Side-chain recognition between a minibinder and a chloroplast NDH subunit

The starting design is a helical minibinder of 64 residues, modelled against photosynthetic NDH subunit of lumenal location 1, a chloroplast protein of flowering plants.

Target sequence: MKRRWMLVATGALVSGLLHSTSASAEGVPDNYRAFVDYEDGYSYYYPSDWRDFDFLGHDSAFKDRFAALQHVRVCFIPTDKKDIRDLGPMEEAIFDLVKDVYAAPTQVPTIYEMQERTIDGKNYWTFEYELTLPSFSRTAFATIAIGNGRYYTLVVGANERRWTRVRSKLKVVADSFRMLDI

Starting binder sequence: MVDYTFTAKTPEDLMKEVAAGYRQFLAENGHTREGRIAFLEEVNKRSDNEDAKKIAYDILYNQL

Computed backbone of the complex, before any changes:
Amino acid sequence: MKRRWMLVATGALVSGLLHSTSASAEGVPDNYRAFVDYEDGYSYYYPSDWRDFDFLGHDSAFKDRFAALQHVRVCFIPTDKKDIRDLGPMEEAIFDLVKDVYAAPTQVPTIYEMQERTIDGKNYWTFEYELTLPSFSRTAFATIAIGNGRYYTLVVGANERRWTRVRSKLKVVADSFRMLDI
Amino acid sequence: MVDYTFTAKTPEDLMKEVAAGYRQFLAENGHTREGRIAFLEEVNKRSDNEDAKKIAYDILYNQL
Repeated sequence: MKRRWMLVATGALVSGLLHSTSASAEGVPDNYRAFVDYEDGYSYYYPSDWRDFDFLGHDSAFKDRFAALQHVRVCFIPTDKKDIRDLGPMEEAIFDLVKDVYAAPTQVPTIYEMQERTIDGKNYWTFEYELTLPSFSRTAFATIAIGNGRYYTLVVGANERRWTRVRSKLKVVADSFRMLDI
Repeated sequence: MVDYTFTAKTPEDLMKEVAAGYRQFLAENGHTREGRIAFLEEVNKRSDNEDAKKIAYDILYNQL
């Protein structure tokens, strides 16, 4: 049986109400909630109006009530590696991942940005990518990290038509991913 | 024909192995929504590697 803990917290506008919640719940921006999984060792923020959704093969996921393609999902698989930097140079590793794994033969991949963030001694790689088909595109951020003997992947995306409007909202989600020691 | 044993030892190599099987499957069976779903069904049916199944779901969700 898997134990999951979901904390609902308001952001800076109600700072006087933040108290002895978990570290991942403190500082949650307005209009976001924290999902915290102490058993599997990770947390992230998601928009407070998204709902829990069961994506097969994923540990957790949330989606917009109306725009089905607006969603966040997290999965992980075991690894003997200790840190995401063990994959080699970041730009090469992300390019190979998107080109060789994420993109189908009929999709043209584009990567718009990549960044490494080091937080509490842990390294996180976040990148923005688009997978283009003839009639539409799928755009997303991904955050990948290695810790707890696990290779974690968070993907948060939307369709191309909505991306410009929601990009900054979804970047908050992608940048919020944290590994928790287990 | 796709080899469903998926034996790579690292996540990054396993992802490449599953993705290669997917590309081969689509080349043999068509680049359609039905073909993408069929690959996932074959992986679930024929592979004992639970990590490969997770990867197949993740790849599929990038394409639906």

Binder helix 1 lays P11, M15 and A19 on a surface formed by target I77, Y151 and V101. Helix 3 runs from target I77 past R73, which forms a salt bridge with binder D58, and sets the binder's Y57 and Y61 against the target loop from F55 to H58.

Every structure and binding outcome here is computed, and none is measured. Each candidate is made from the best design so far and compared with it, and mutations carry forward only where stated.

1. With R to K at position 36, the binder is predicted to grip the target better. This helix 2 arginine only grazes target T106, and lysine keeps the charge without finding a lasting partner. Binder D51 also leaves target P78. The contacts do not explain the gain, but K36 carries forward.

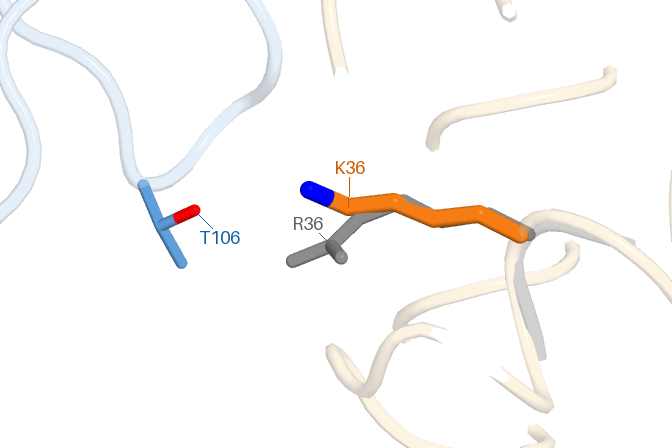
R to K at position 36 near target T106, with the old side chain gray, the new one orange and the target's residues blue. Here and below, any dashes link polar atoms that lie close in one sampled model; the text follows the consensus of the predictions, so the two can differ.

2. The candidate with M to K at position 15 and L to A at position 64 falls far below the best design so far in predicted binding. No reliable bound arrangement emerges. Binder M15 ordinarily rests on target V101 and Y151, where a charge would plausibly be costly to bury. Binder L64 bonds to target R138 through its backbone, which alanine retains, though the two effects cannot be separated.

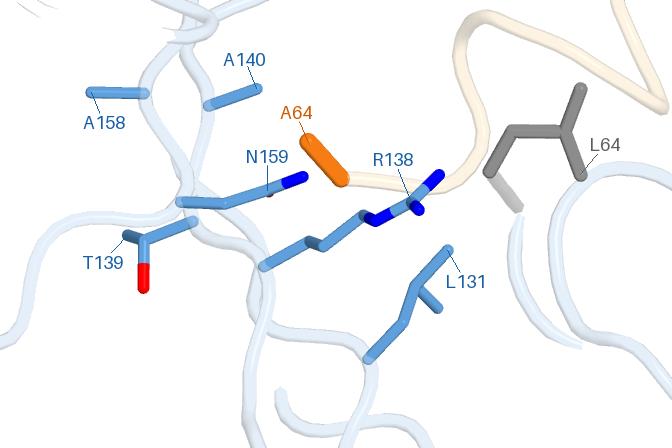
L to A at position 64, laid onto the earlier design's pose, near target L131, R138 and A140.

3. Together, R to H at position 23 and I to V at position 59 are expected to weaken binding. In helix 1, histidine stays against target P105 but hydrogen-bonds to the backbone of target A103 instead of D100. In helix 3, valine is a carbon smaller and scarcely reaches target V101. Either the shifted bond or the looser packing could be responsible.

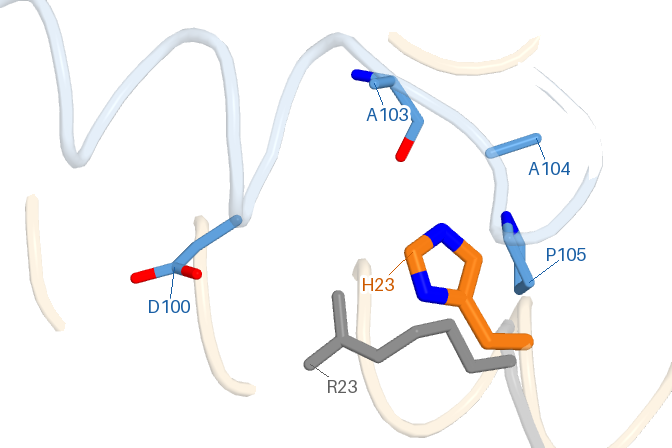
R to H at position 23, with target D100, A103 and P105.

4. Changing D to F at position 51 and Q to K at position 63 seems to hurt predicted binding severely. The binder can no longer be placed with confidence. Beforehand, these helix 3 residues both meet the target: D51 touches target I77, while Q63 bonds to the backbone of target Y102 and lies against A104. Lysine may be a poor substitute for that neutral amide, but it is not tested alone.

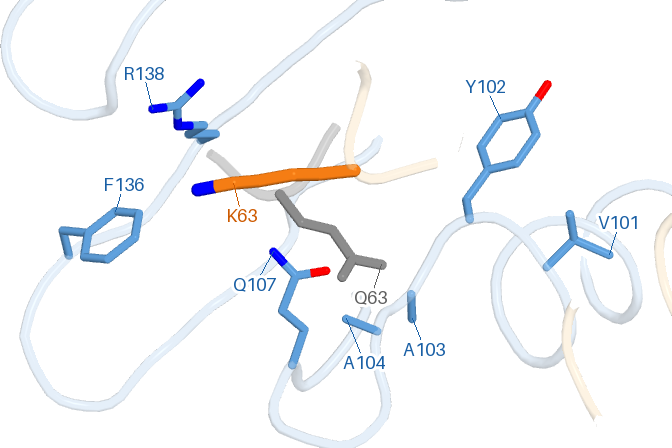
Q to K at position 63, with target Y102, A104 and Q107.

5. For the candidate with Y to H at position 57 and N to M at position 62, the prediction is much weaker binding. Methionine leans on target Y102 but gives up asparagine's hydrogen bonds to target R73 and Y129. Histidine bonds to the backbone of target L56, while binder Y61 loses its own bond there. Disruption at either helix 3 site may contribute.

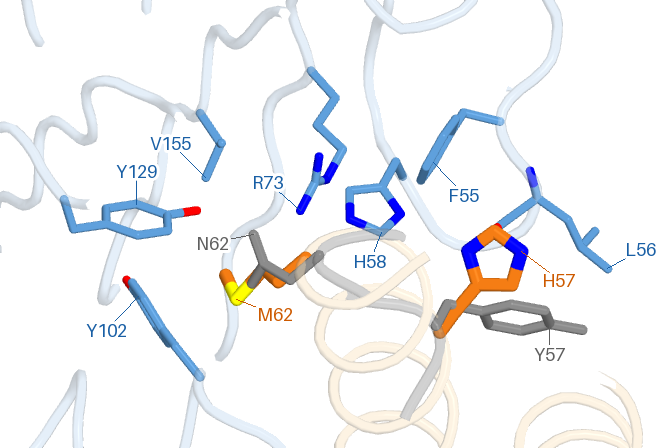
N to M at position 62 and Y to H at position 57, with target L56, R73, Y102 and Y129.

6. The candidate with D to W at position 51 is predicted to bind about as well as the best design so far. Tryptophan keeps the contact with target I77 and extends to P78, and binder K54 gains a salt bridge to target D59. The site apparently has room for a large ring without rewarding it.

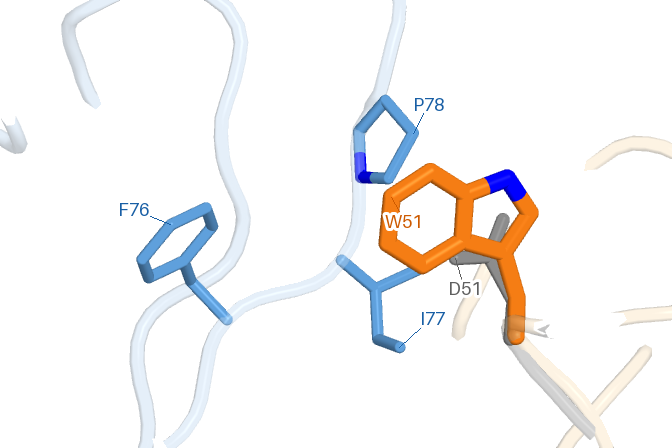
D to W at position 51, with target F76, I77 and P78.

7. With Y to I at position 57, the binder is predicted to hold the target less well. Tyrosine covers target L56 and G57, whereas isoleucine reaches only L56, and binder Y61 loses its hydrogen bond to that residue's backbone. The broad tyrosine ring may help seat this part of helix 3 against the loop.

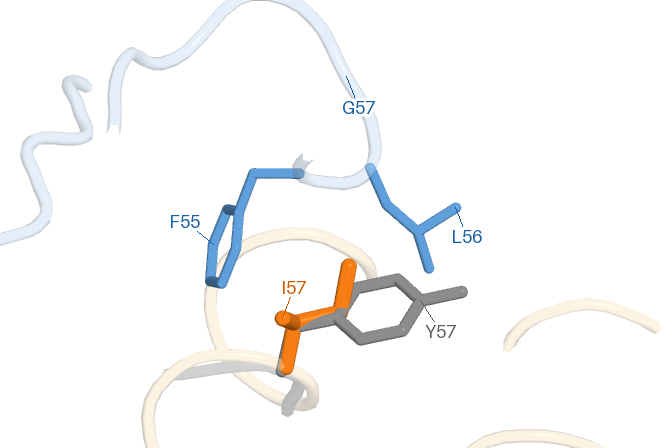
Y to I at position 57, with target F55, L56 and G57.

8. The mutation N to W at position 62 underperforms the best design so far in computed binding. Tryptophan spreads over target residues including L69, H71 and R138, and its backbone bonds to R138. However, the hydrogen bonds to target R73 and Y129 disappear, as does the bond from binder Y61 to target L56. Wider packing seems not to repay those polar losses.

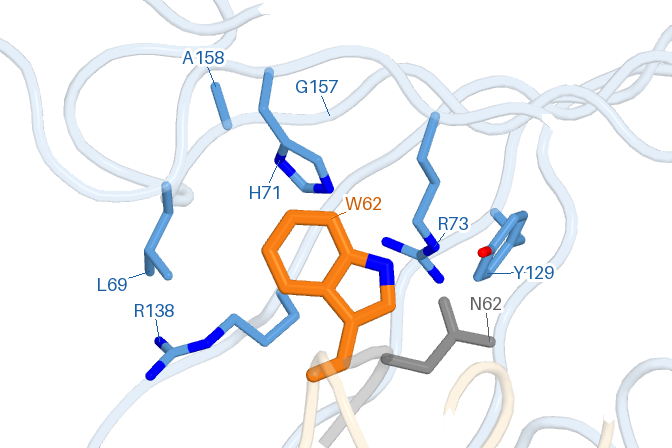
N to W at position 62, with target L69, H71, R73, Y129 and R138.

9. N to D at position 62 is expected to weaken binding greatly. Aspartate, nearly the same shape, replaces the hydrogen bonds to target R73 and Y129 with salt bridges to target R73 and R138. Meanwhile binder Y61 loses its bond to target L56, and binder L64 its bond to target R138. The charge looks complementary, but it may be costly to strip of water and may draw its partners out of position.

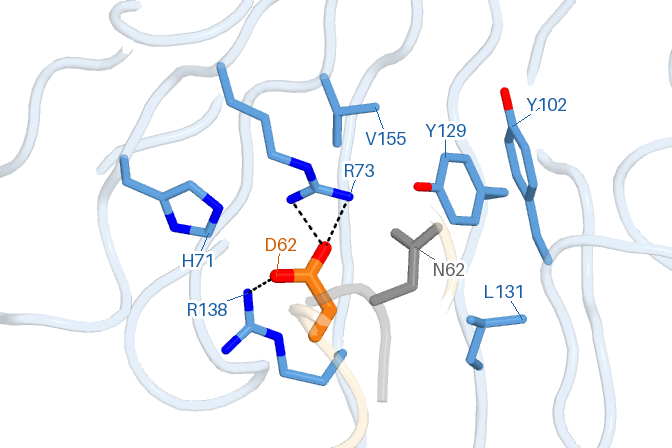
N to D at position 62, with target R73, Y129 and R138.

10. Changing I to M at position 59 and Y to R at position 61 appears to do great harm to modelled binding. Methionine only brushes target V101, where isoleucine sits firmly. Arginine forfeits tyrosine's contact with target H58 and its bond to the target L56 backbone, and brings a like charge beside target R73. Both mutations are plausible causes.

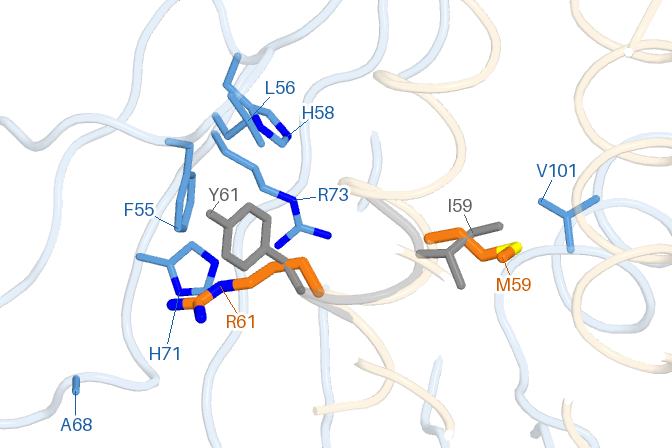
Y to R at position 61 and I to M at position 59, with target F55, H58, R73 and V101.

11. For D to A at position 51 combined with N to T at position 62, the prediction is stronger binding. Alanine still touches target I77. Threonine keeps a hydrogen bond to target R73 and nestles against Y102 and Y129, no longer bonding to the latter. Its hydroxyl and methyl groups plausibly suit this partly polar, partly aromatic site. Binder K54 also pairs with target D59, and binder D58 bonds to target Y102. Neither mutation can be credited alone, and both carry forward.

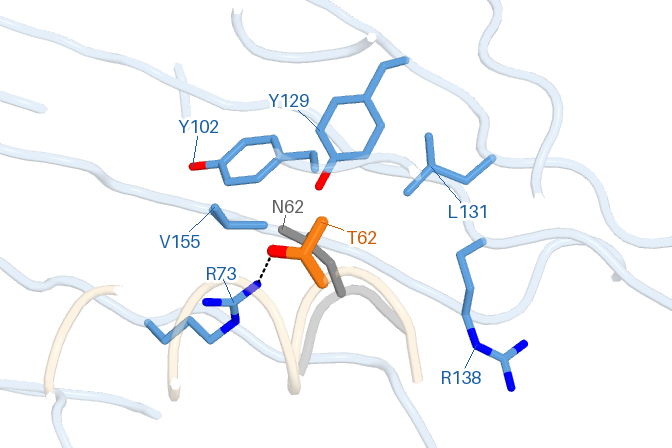
N to T at position 62, with target R73, Y102 and Y129.

12. The candidate with E to Q at position 12 is predicted to bind about equally well. This helix 1 residue exchanges a salt bridge to target K81 for packing and a backbone hydrogen bond at target L87. The new contacts may simply offset the old.

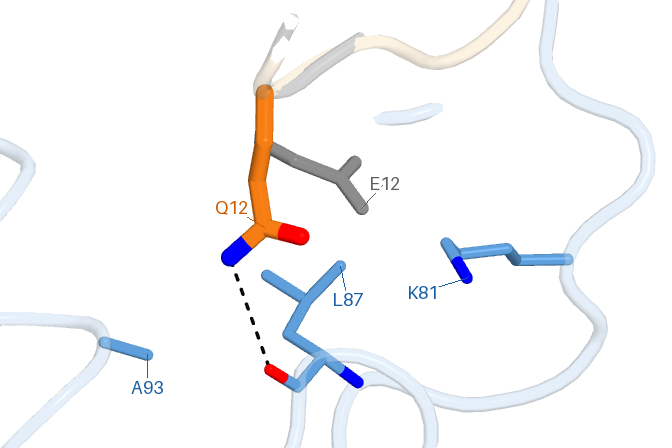
E to Q at position 12, with target K81 and L87.

13. With P to Y at position 11 and K to V at position 36, the binder's predicted grip is far weaker. Tyrosine keeps proline's contacts with target I77, T79 and Y151 and adds K81, L87 and I146. Valine loses lysine's faint touch on target A104, while binder H31 and Q63 lose their packing on target P105 and A104. Bulk in helix 1 may shift the binder, or valine, a poor helix former, may unsettle helix 2.

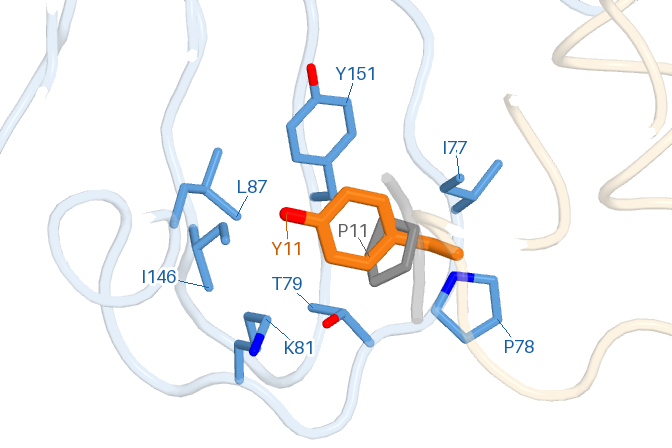
P to Y at position 11, with target I77, T79, L87 and Y151.

14. The candidate with Y to Q at position 22 and L to A at position 40 outperforms the best design so far in predicted binding. Neither position, in helices 1 and 2 respectively, holds a persistent target contact just before or after the change. Binder Y61 gains packing on target L56, and binder D58 leaves target Y102. The helices may settle differently, but the contacts offer no clear explanation. Both mutations carry forward.

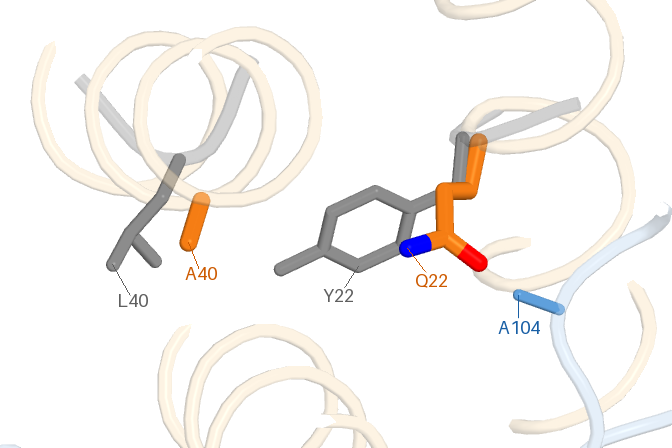
Y to Q at position 22 and L to A at position 40, with target A104.

15. K to Y at position 54, together with L to I at position 64, is expected to leave binding much as it is. Tyrosine stays on target G57 and I77 and reaches M1, perhaps compensating for the lost bond to the target F76 backbone. At the binder's terminus, isoleucine preserves the backbone bond to target R138.

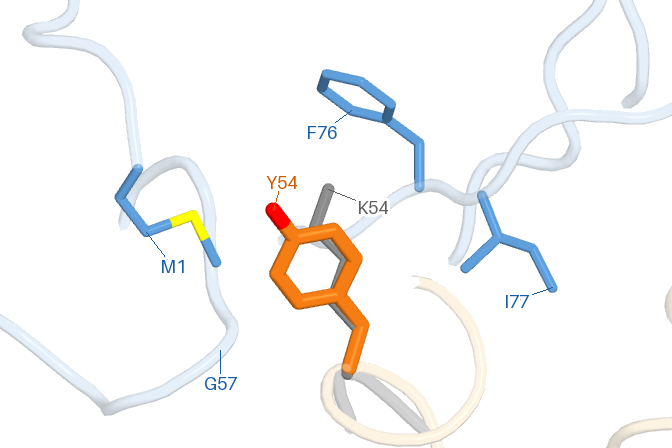
K to Y at position 54, with target M1, G57, F76 and I77.

16. Changing R to M at position 23 and I to A at position 59 seems to hurt predicted binding. Methionine still lies on target P105 but cannot donate arginine's hydrogen bond to the target D100 backbone. Alanine falls short of target V101, which also loses contact with binder A19. As in candidate 3, the polar and hydrophobic changes cannot be disentangled.

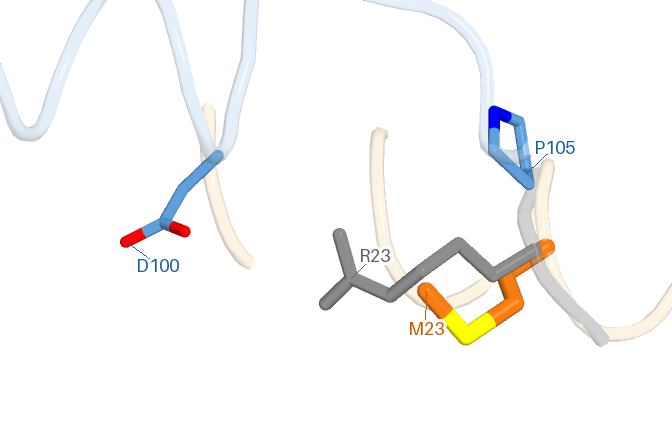
R to M at position 23, with target D100 and P105.

17. For L to M at position 64, the prediction is roughly unchanged binding. Both residues bond to target R138 through the backbone, which probably explains why one sizeable nonpolar side chain can replace another.

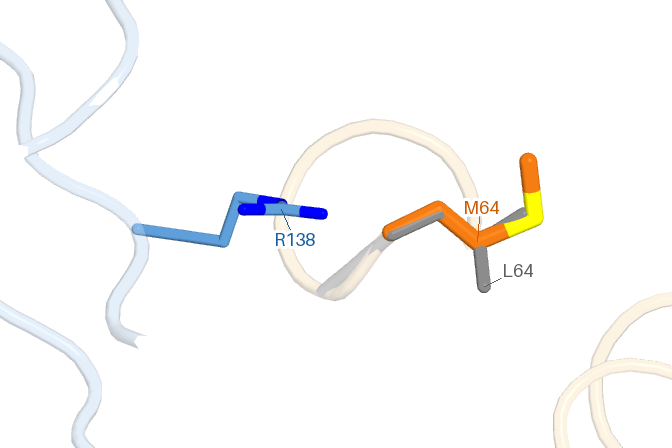
L to M at position 64, with target R138.

The best design overall is candidate 14, which is predicted to bind far better than the start, with a confidently modelled interface. Its new residues are Q22, K36, A40, A51 and T62.

Final binder sequence: MVDYTFTAKTPEDLMKEVAAGQRQFLAENGHTREGKIAFAEEVNKRSDNEAAKKIAYDILYTQL

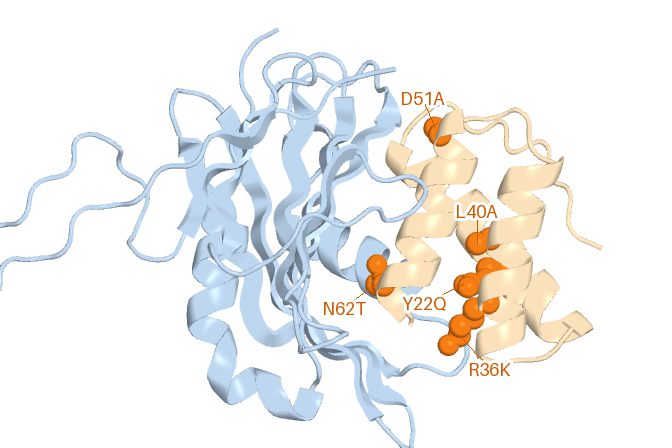
The final complex, with the target pale blue, the binder pale orange and the side chains that differ from the start as orange spheres.

The predictions favor a binder whose helix 3 surrounds target R73 with an acid at position 58, tyrosine at 61 and a small, neutral hydrogen-bonding residue at 62, either threonine or asparagine. Tyrosine at binder position 57 appears to support the bond from binder Y61 to target L56. The favored designs also keep binder P11, M15, A19, I55 and I59 as nonpolar cover for target I77, V101 and Y151, with binder R23 and Q63 bonding to the target backbone, although evidence here comes only from contacts and paired mutations. Binder positions 12, 51, 54 and 64 tolerate some variety, and positions with little direct contact can still matter.

The predictions argue against aspartate or tryptophan at binder position 62 and isoleucine at 57. With less certainty, they disfavor methionine at 62, positive charge at 15, 61 or 63, bulk at 11, and a smaller residue at 59. On this target, added contacts seem to be worth less than preserving well-placed hydrogen bonds.